# Reshaping a minibinder for a nitroreductase

The target is a nitroreductase from the Terrabacteria group, possibly a single domain of the protein. Its binding site combines strands, loops and helices, with several aromatic and acidic side chains.

Target sequence: MKPQHADADFGYLTTTGRRSGKPHTVEIWFAVGGDAIYLLSGGGGASDWCRNLEADPVATFRIARTDYPVTGRRITARKEQALARRLVFDKYDPGYGGDLTEWRDTSAPYALDVTL

The 74-residue starting minibinder: MSKSAPERARQVYEQAKEDSKKGGWYEILEAAVKTLAEIAKEASPEDRKEVLTYLRVLGAQAGMDLSPLLEELR

Folding the sequences together gives this model.
Amino acid sequence: MKPQHADADFGYLTTTGRRSGKPHTVEIWFAVGGDAIYLLSGGGGASDWCRNLEADPVATFRIARTDYPVTGRRITARKEQALARRLVFDKYDPGYGGDLTEWRDTSAPYALDVTL
Amino acid sequence: MSKSAPERARQVYEQAKEDSKKGGWYEILEAAVKTLAEIAKEASPEDRKEVLTYLRVLGAQAGMDLSPLLEELR
């Protein structure tokens, strides 16, 4: 993964629609931790992209003009949850102009494992 | 109304952030994104860029599919 892609403001997650079978793309906040891309779901796992990933974990994450093949998962390990929350919060809180604490603490952490 | 589209958008954005502190924040962010899209439709091209900045931040925070709203703005 290109180092400068970690600093991009947005990424684009394309999942397979669990009902339609068609691709669905969302612009989303993310943070990079090693070989994983971390996301926080404000819907607590009820968001469409979360449900799509749980039905089919194979997805694509685009940063700038590069598509990364990924496998998505809900994070269950407490240390990894804390890492994901910290990395996403630290990236976006300084520029947000508000208070992301509740969003960080109540959002469900997901990981996208880069398969390249 | 005397307020510009960017000023109205900022107020919607700030109110959504304040209201979301009480819980139910996904629904609050979704409503705010829809309101910002309406403001963007009526804004000049220059003002629309600033309004869309607020919309993109809230949409990306929520992980919303913005395609239907953005198609209406063309």

Every statement about binding here comes from a prediction of the interface, with structures and outcomes computed rather than measured. Each variant is built on and compared with the best design so far, called the template.

## 1. V57I

True or false: V57I weakens predicted binding. False; it barely shifts. On binder helix 3, valine only grazes target W29, while the longer isoleucine rests against target Y96. That contact brings no clear benefit, so valine stays.

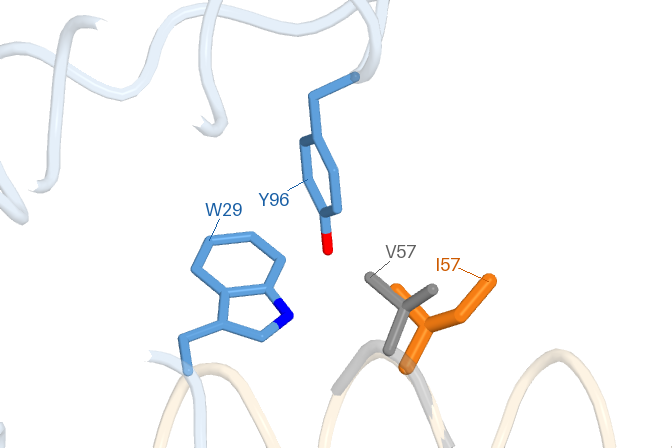
V57I beside target W29 and Y96, with the old side chain gray, the new one orange and target residues blue. Throughout, dashed lines are the polar contacts of just the one model drawn; the discussion ignores those that don't recur across predictions.

## 2. M64R

Is the M64R variant predicted to be a stronger binder? No, it binds about as well. Both side chains at this loop position merely brush target V26 and E27. Arginine forms no salt bridge with the glutamate, and the template is unchanged.

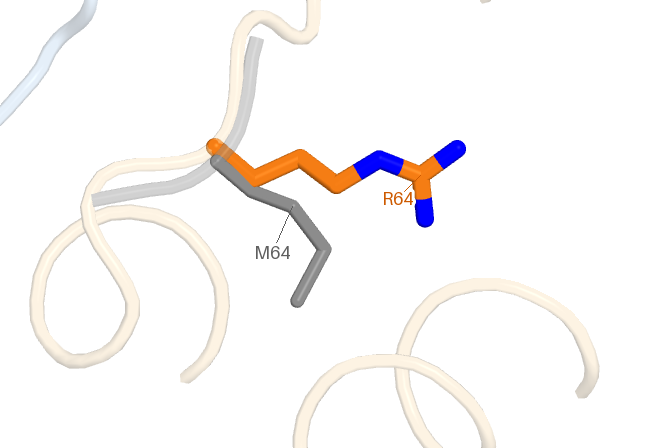
M64R, with no target residue close enough to draw.

## 3. Y26S

Is Y26S expected to bind worse than the template? No, they're comparable. On binder helix 2, tyrosine's faint contact with target S47 gives way to a serine hydrogen bond with the target G43 backbone. Binder W25 also reaches target E102, but the replacement is not kept.

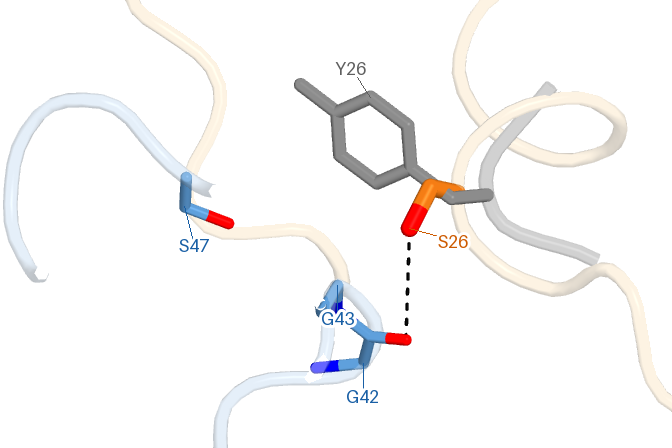
Y26S with target G42, G43 and S47.

## 4. W25N

True or false: W25N would boost predicted affinity. False; it stays level. This helix 2 tryptophan lies against target G42 and W103, whereas asparagine hardly reaches G42. The large ring apparently contributes little in this template, though it remains.

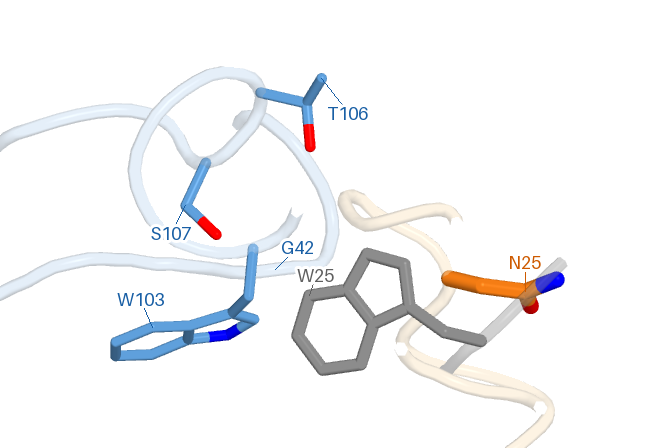
W25N with target G42, W103, T106 and S107.

## 5. K21A

True or false: K21A makes a weaker binder in the model. False, it becomes far stronger, and this is the new template. The helix 1 lysine only skims target D99 and E102, while alanine sits against D99. Binder W25 gains contact with target E102 and S107, although binder K17 loses its hydrogen bond to the target G97 backbone. A short side chain may let the surfaces settle closer, which seems to matter more than offering the acids a positive charge.

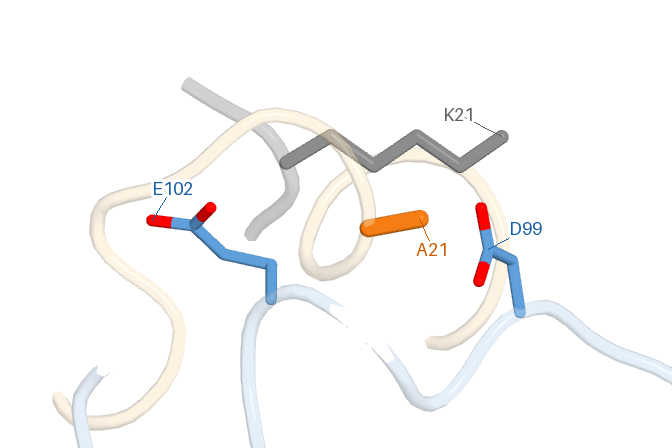
K21A with target D99 and E102.

## 6. W25F

Is W25F a stronger binder in the prediction? No, it's weaker, so tryptophan stays. In this template it contacts target S41, G42, E102, W103 and S107 and hydrogen-bonds to T106. Phenylalanine, whose ring has no hydrogen-bond donor, keeps only E102 and W103. Binder A21, Y26 and Q61 lose contacts too.

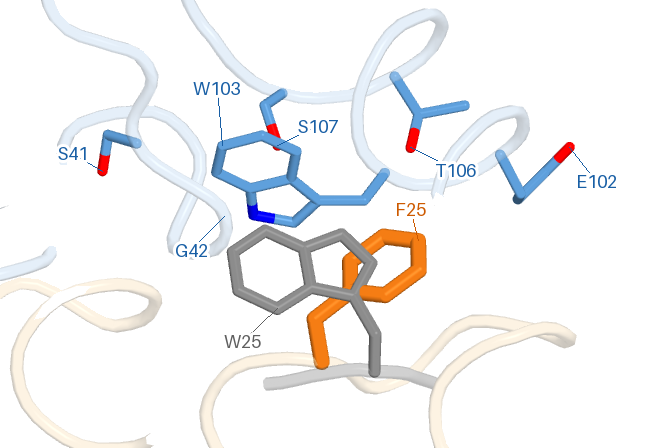
W25F with target S41, G42, E102, W103, T106 and S107.

## 7. E30K

Is E30K predicted to bind worse than the template? No, it's better, and it is carried forward. Neither residue at this helix 2 position touches the target steadily, though binder Y26 now meets target G43. Reversing the charge might suit the acidic site, but no direct contact explains the gain.

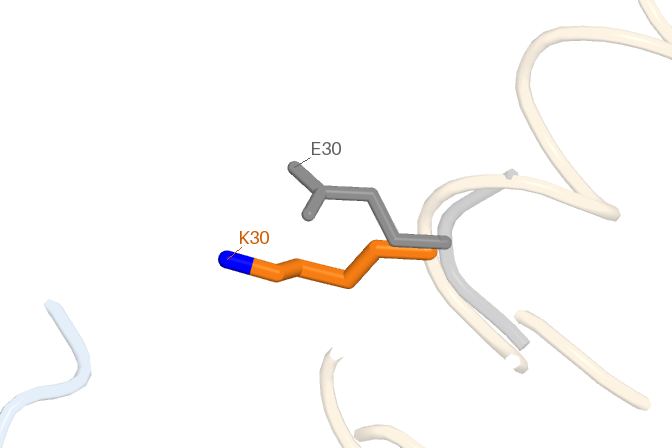
E30K, with no target residue near enough to show.

## 8. Y13F

True or false: Y13F would raise computed affinity. False; it goes down, and tyrosine stays. On helix 1, tyrosine grazes target Y96, while phenylalanine, lacking the hydroxyl, has no steady partner. Binder D65 also lets go of target H24. The hydroxyl may help position the binder.

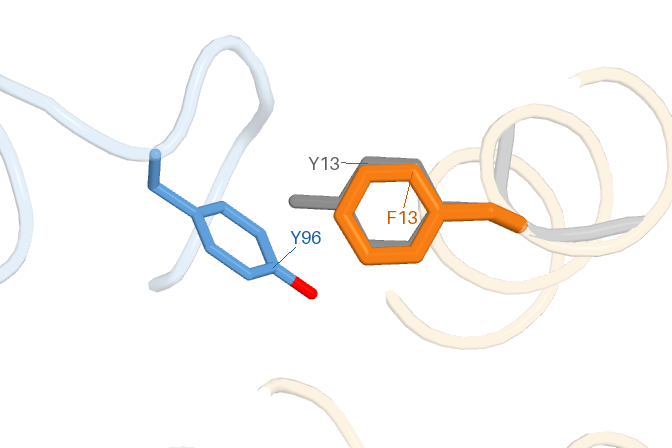
Y13F with target Y96.

## 9. W25Y

True or false: W25Y weakens modelled binding. True, by a large margin, so it is dropped. Tyrosine retains target G42 and W103 but loses S41, E102, S107 and the T106 hydrogen bond. Its hydroxyl probably sits in the wrong place to substitute for tryptophan's ring nitrogen.

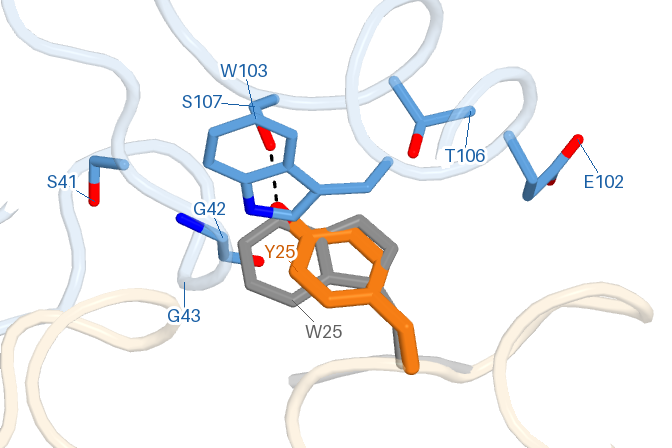
W25Y with target S41, G42, G43, E102, W103, T106 and S107.

## 10. Y26L

Is Y26L expected to bind more strongly? No, more weakly, and tyrosine remains. Tyrosine covers target G42 and G43, while leucine reaches only G42, and binder D65 loses target H24. This might reflect a need to engage G43, which serine also managed in an earlier template.

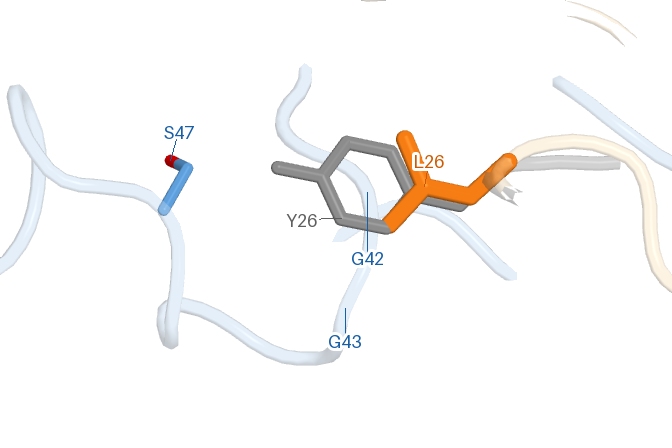
Y26L with target G42, G43 and S47.

## 11. R56Q, L58A and A60G

Is the variant combining R56Q, L58A and A60G predicted to bind worse than the template? Yes, far worse, and it is set aside. On the template's helix 3, R56 lies against target F10, hydrogen-bonds to Y12 and forms a salt bridge with E27. Binder A60 nestles among target F10, I28 and W29, with a backbone hydrogen bond to W29, while binder L58 just brushes target Y96.

The variant cannot be placed reliably on the target. Lost charge pairing or a helix loosened by glycine could contribute, but no single replacement can be blamed.

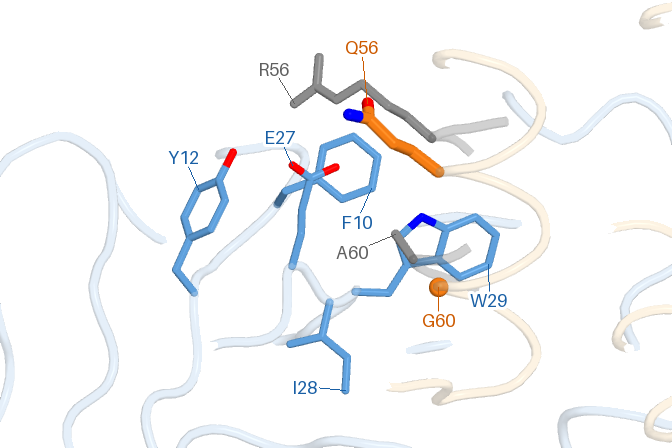
A60G and R56Q with target F10, Y12, E27, I28 and W29.

## 12. A21K, K30E and L58F

True or false: A21K, K30E and L58F together would boost predicted affinity. False; it falls, and the template stands. Lysine still contacts target D99, glutamate has no steady partner, and phenylalanine, like leucine, only grazes target Y96. Binder W25 loses target S41 and S107. Undoing two earlier gains is a plausible cause, though L58F's share is unknown.

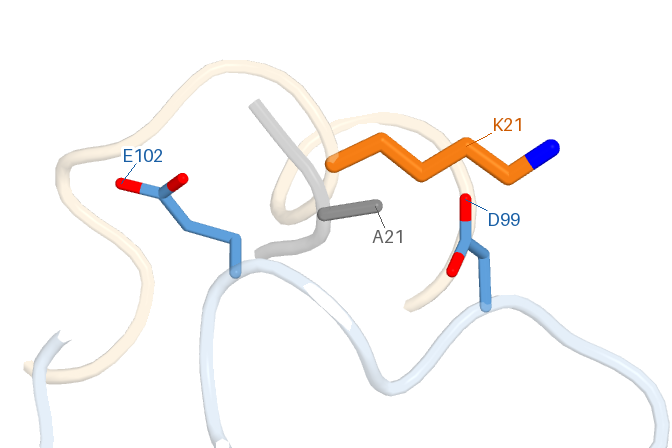
A21K with target D99 and E102.

## 13. A21G

True or false: A21G weakens computed binding. False; it hardly moves, so alanine stays. Glycine trades packing against target D99 for a backbone hydrogen bond with it. Binder K17 and S20 gain hydrogen bonds, while binder W25 and R56 lose some packing. These changes may roughly cancel.

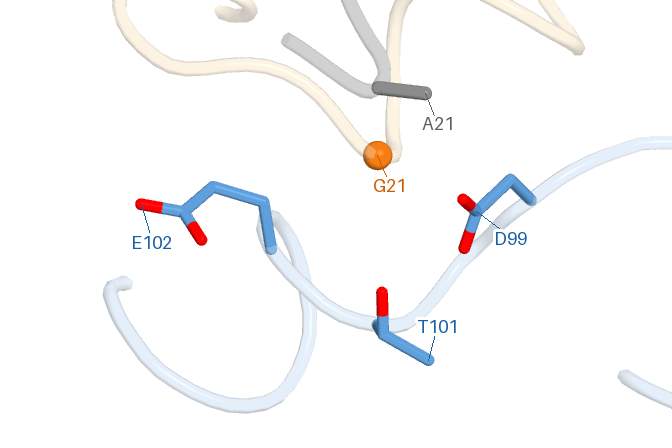
A21G with target D99, T101 and E102.

## 14. V57T

Is V57T predicted to be a stronger binder? No, it's weaker, and valine is retained. Valine skims target W29, threonine skims both F10 and W29, and binder D65 loses its hydrogen bond to target H24. Since isoleucine was tolerated, these aromatic neighbors may prefer a nonpolar side chain.

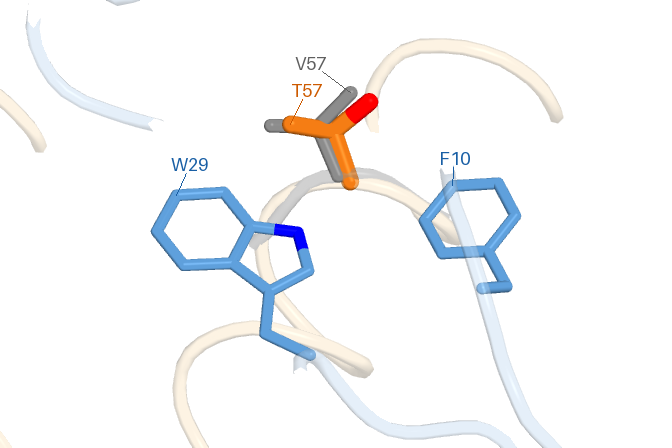
V57T with target F10 and W29.

## 15. D65N

Is D65N worse than the template in modelled binding? Yes, much worse, so aspartate stays. In this binder loop, asparagine preserves both packing and hydrogen bonding with target H24 but loses target V26. The missing charge may matter, as the contacts alone hardly explain such a drop.

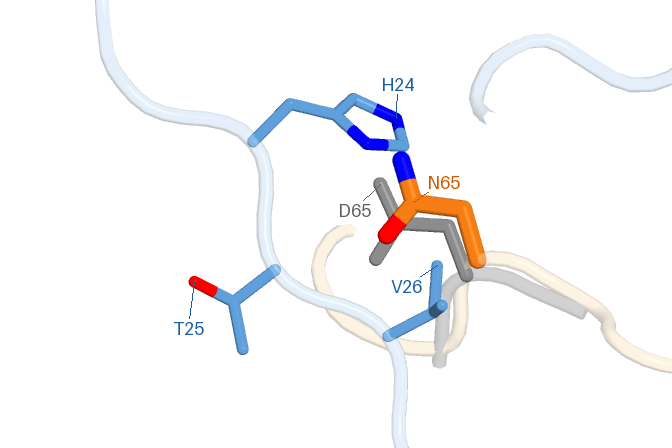
D65N with target H24, T25 and V26.

## 16. G63I

True or false: G63I would increase expected affinity. False; it drops sharply, and glycine is kept. This loop glycine hydrogen-bonds through its backbone to target W49, whereas the variant has no dependable bound arrangement. A branched side chain may crowd the site or resist the turn that glycine allows.

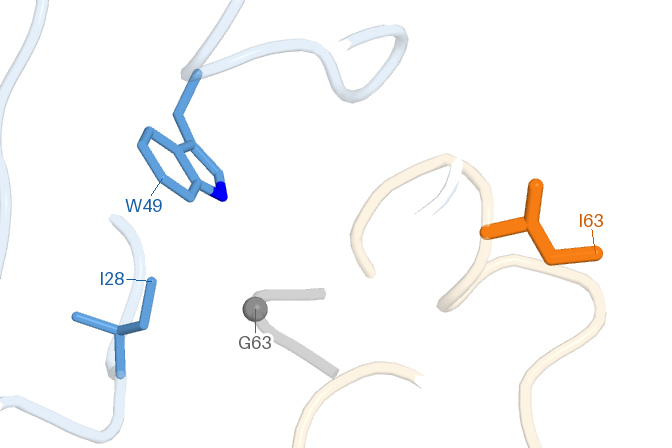
G63I, laid onto the template's pose, with target I28 and W49.

## 17. K3N, S20A and W25H

True or false: K3N, S20A and W25H together weaken predicted binding. False, it becomes stronger, and all three are kept. Binder loop position 3 has no steady contact before or after. On helix 1, serine brushes target Y96 and E102, and alanine only E102.

Histidine gives up target S41 and S107 but holds G42, E102, W103 and the T106 hydrogen bond. Its ring nitrogen may do what phenylalanine and tyrosine could not, although the gain cannot be assigned to one replacement. It comes despite binder Q61 losing a backbone hydrogen bond to target W103 and binder D65 losing target H24.

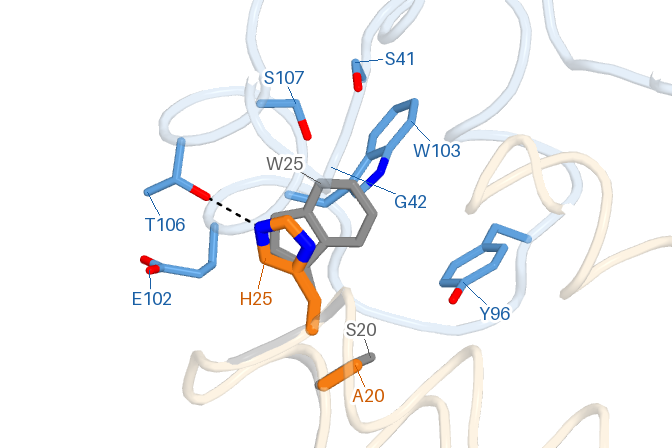
W25H and S20A with target S41, G42, Y96, E102, W103, T106 and S107.

## What this target wants

The best design carries K3N, S20A, K21A, W25H and E30K. It is predicted to bind far better than the start, with a confidently modelled interface.

Final sequence: MSNSAPERARQVYEQAKEDAAKGGHYEILKAAVKTLAEIAKEASPEDRKEVLTYLRVLGAQAGMDLSPLLEELR

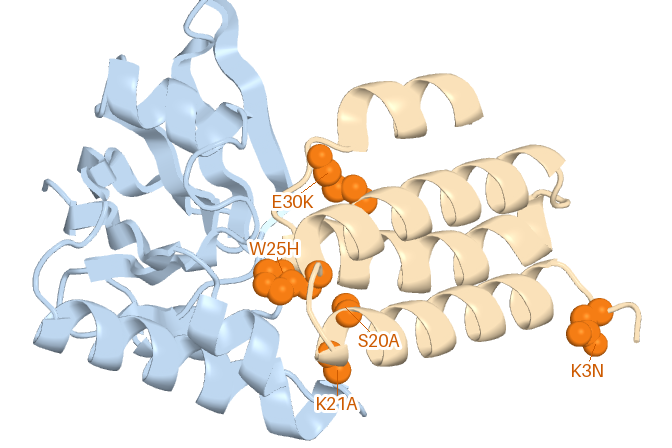
The final complex, with the target pale blue, the binder pale orange and side chains that differ from the start as orange spheres.

Three binder helices carry the modelled interface. On helix 1, K17 lies along target Y96 and hydrogen-bonds to its backbone, while the predictions favor a small residue, alanine or glycine, at position 21 against target D99.

On helix 2, once position 21 is small, they favor a nitrogen-containing ring at 25 that meets target W103 and hydrogen-bonds to T106; phenylalanine and tyrosine fare worse. Binder Y26 covers target G42 and G43 better than leucine does, and lysine is preferred to glutamate at 30.

On helix 3, the small A60 fits against target F10, E27, I28 and W29. The polar Q61 rests among target W29, Y96 and W103 and hydrogen-bonds to Y96.

Around these anchors, the predictions favor keeping binder Y13, G63, D65 and a nonpolar residue at 57, and they argue against trimming R56, L58 and A60 together.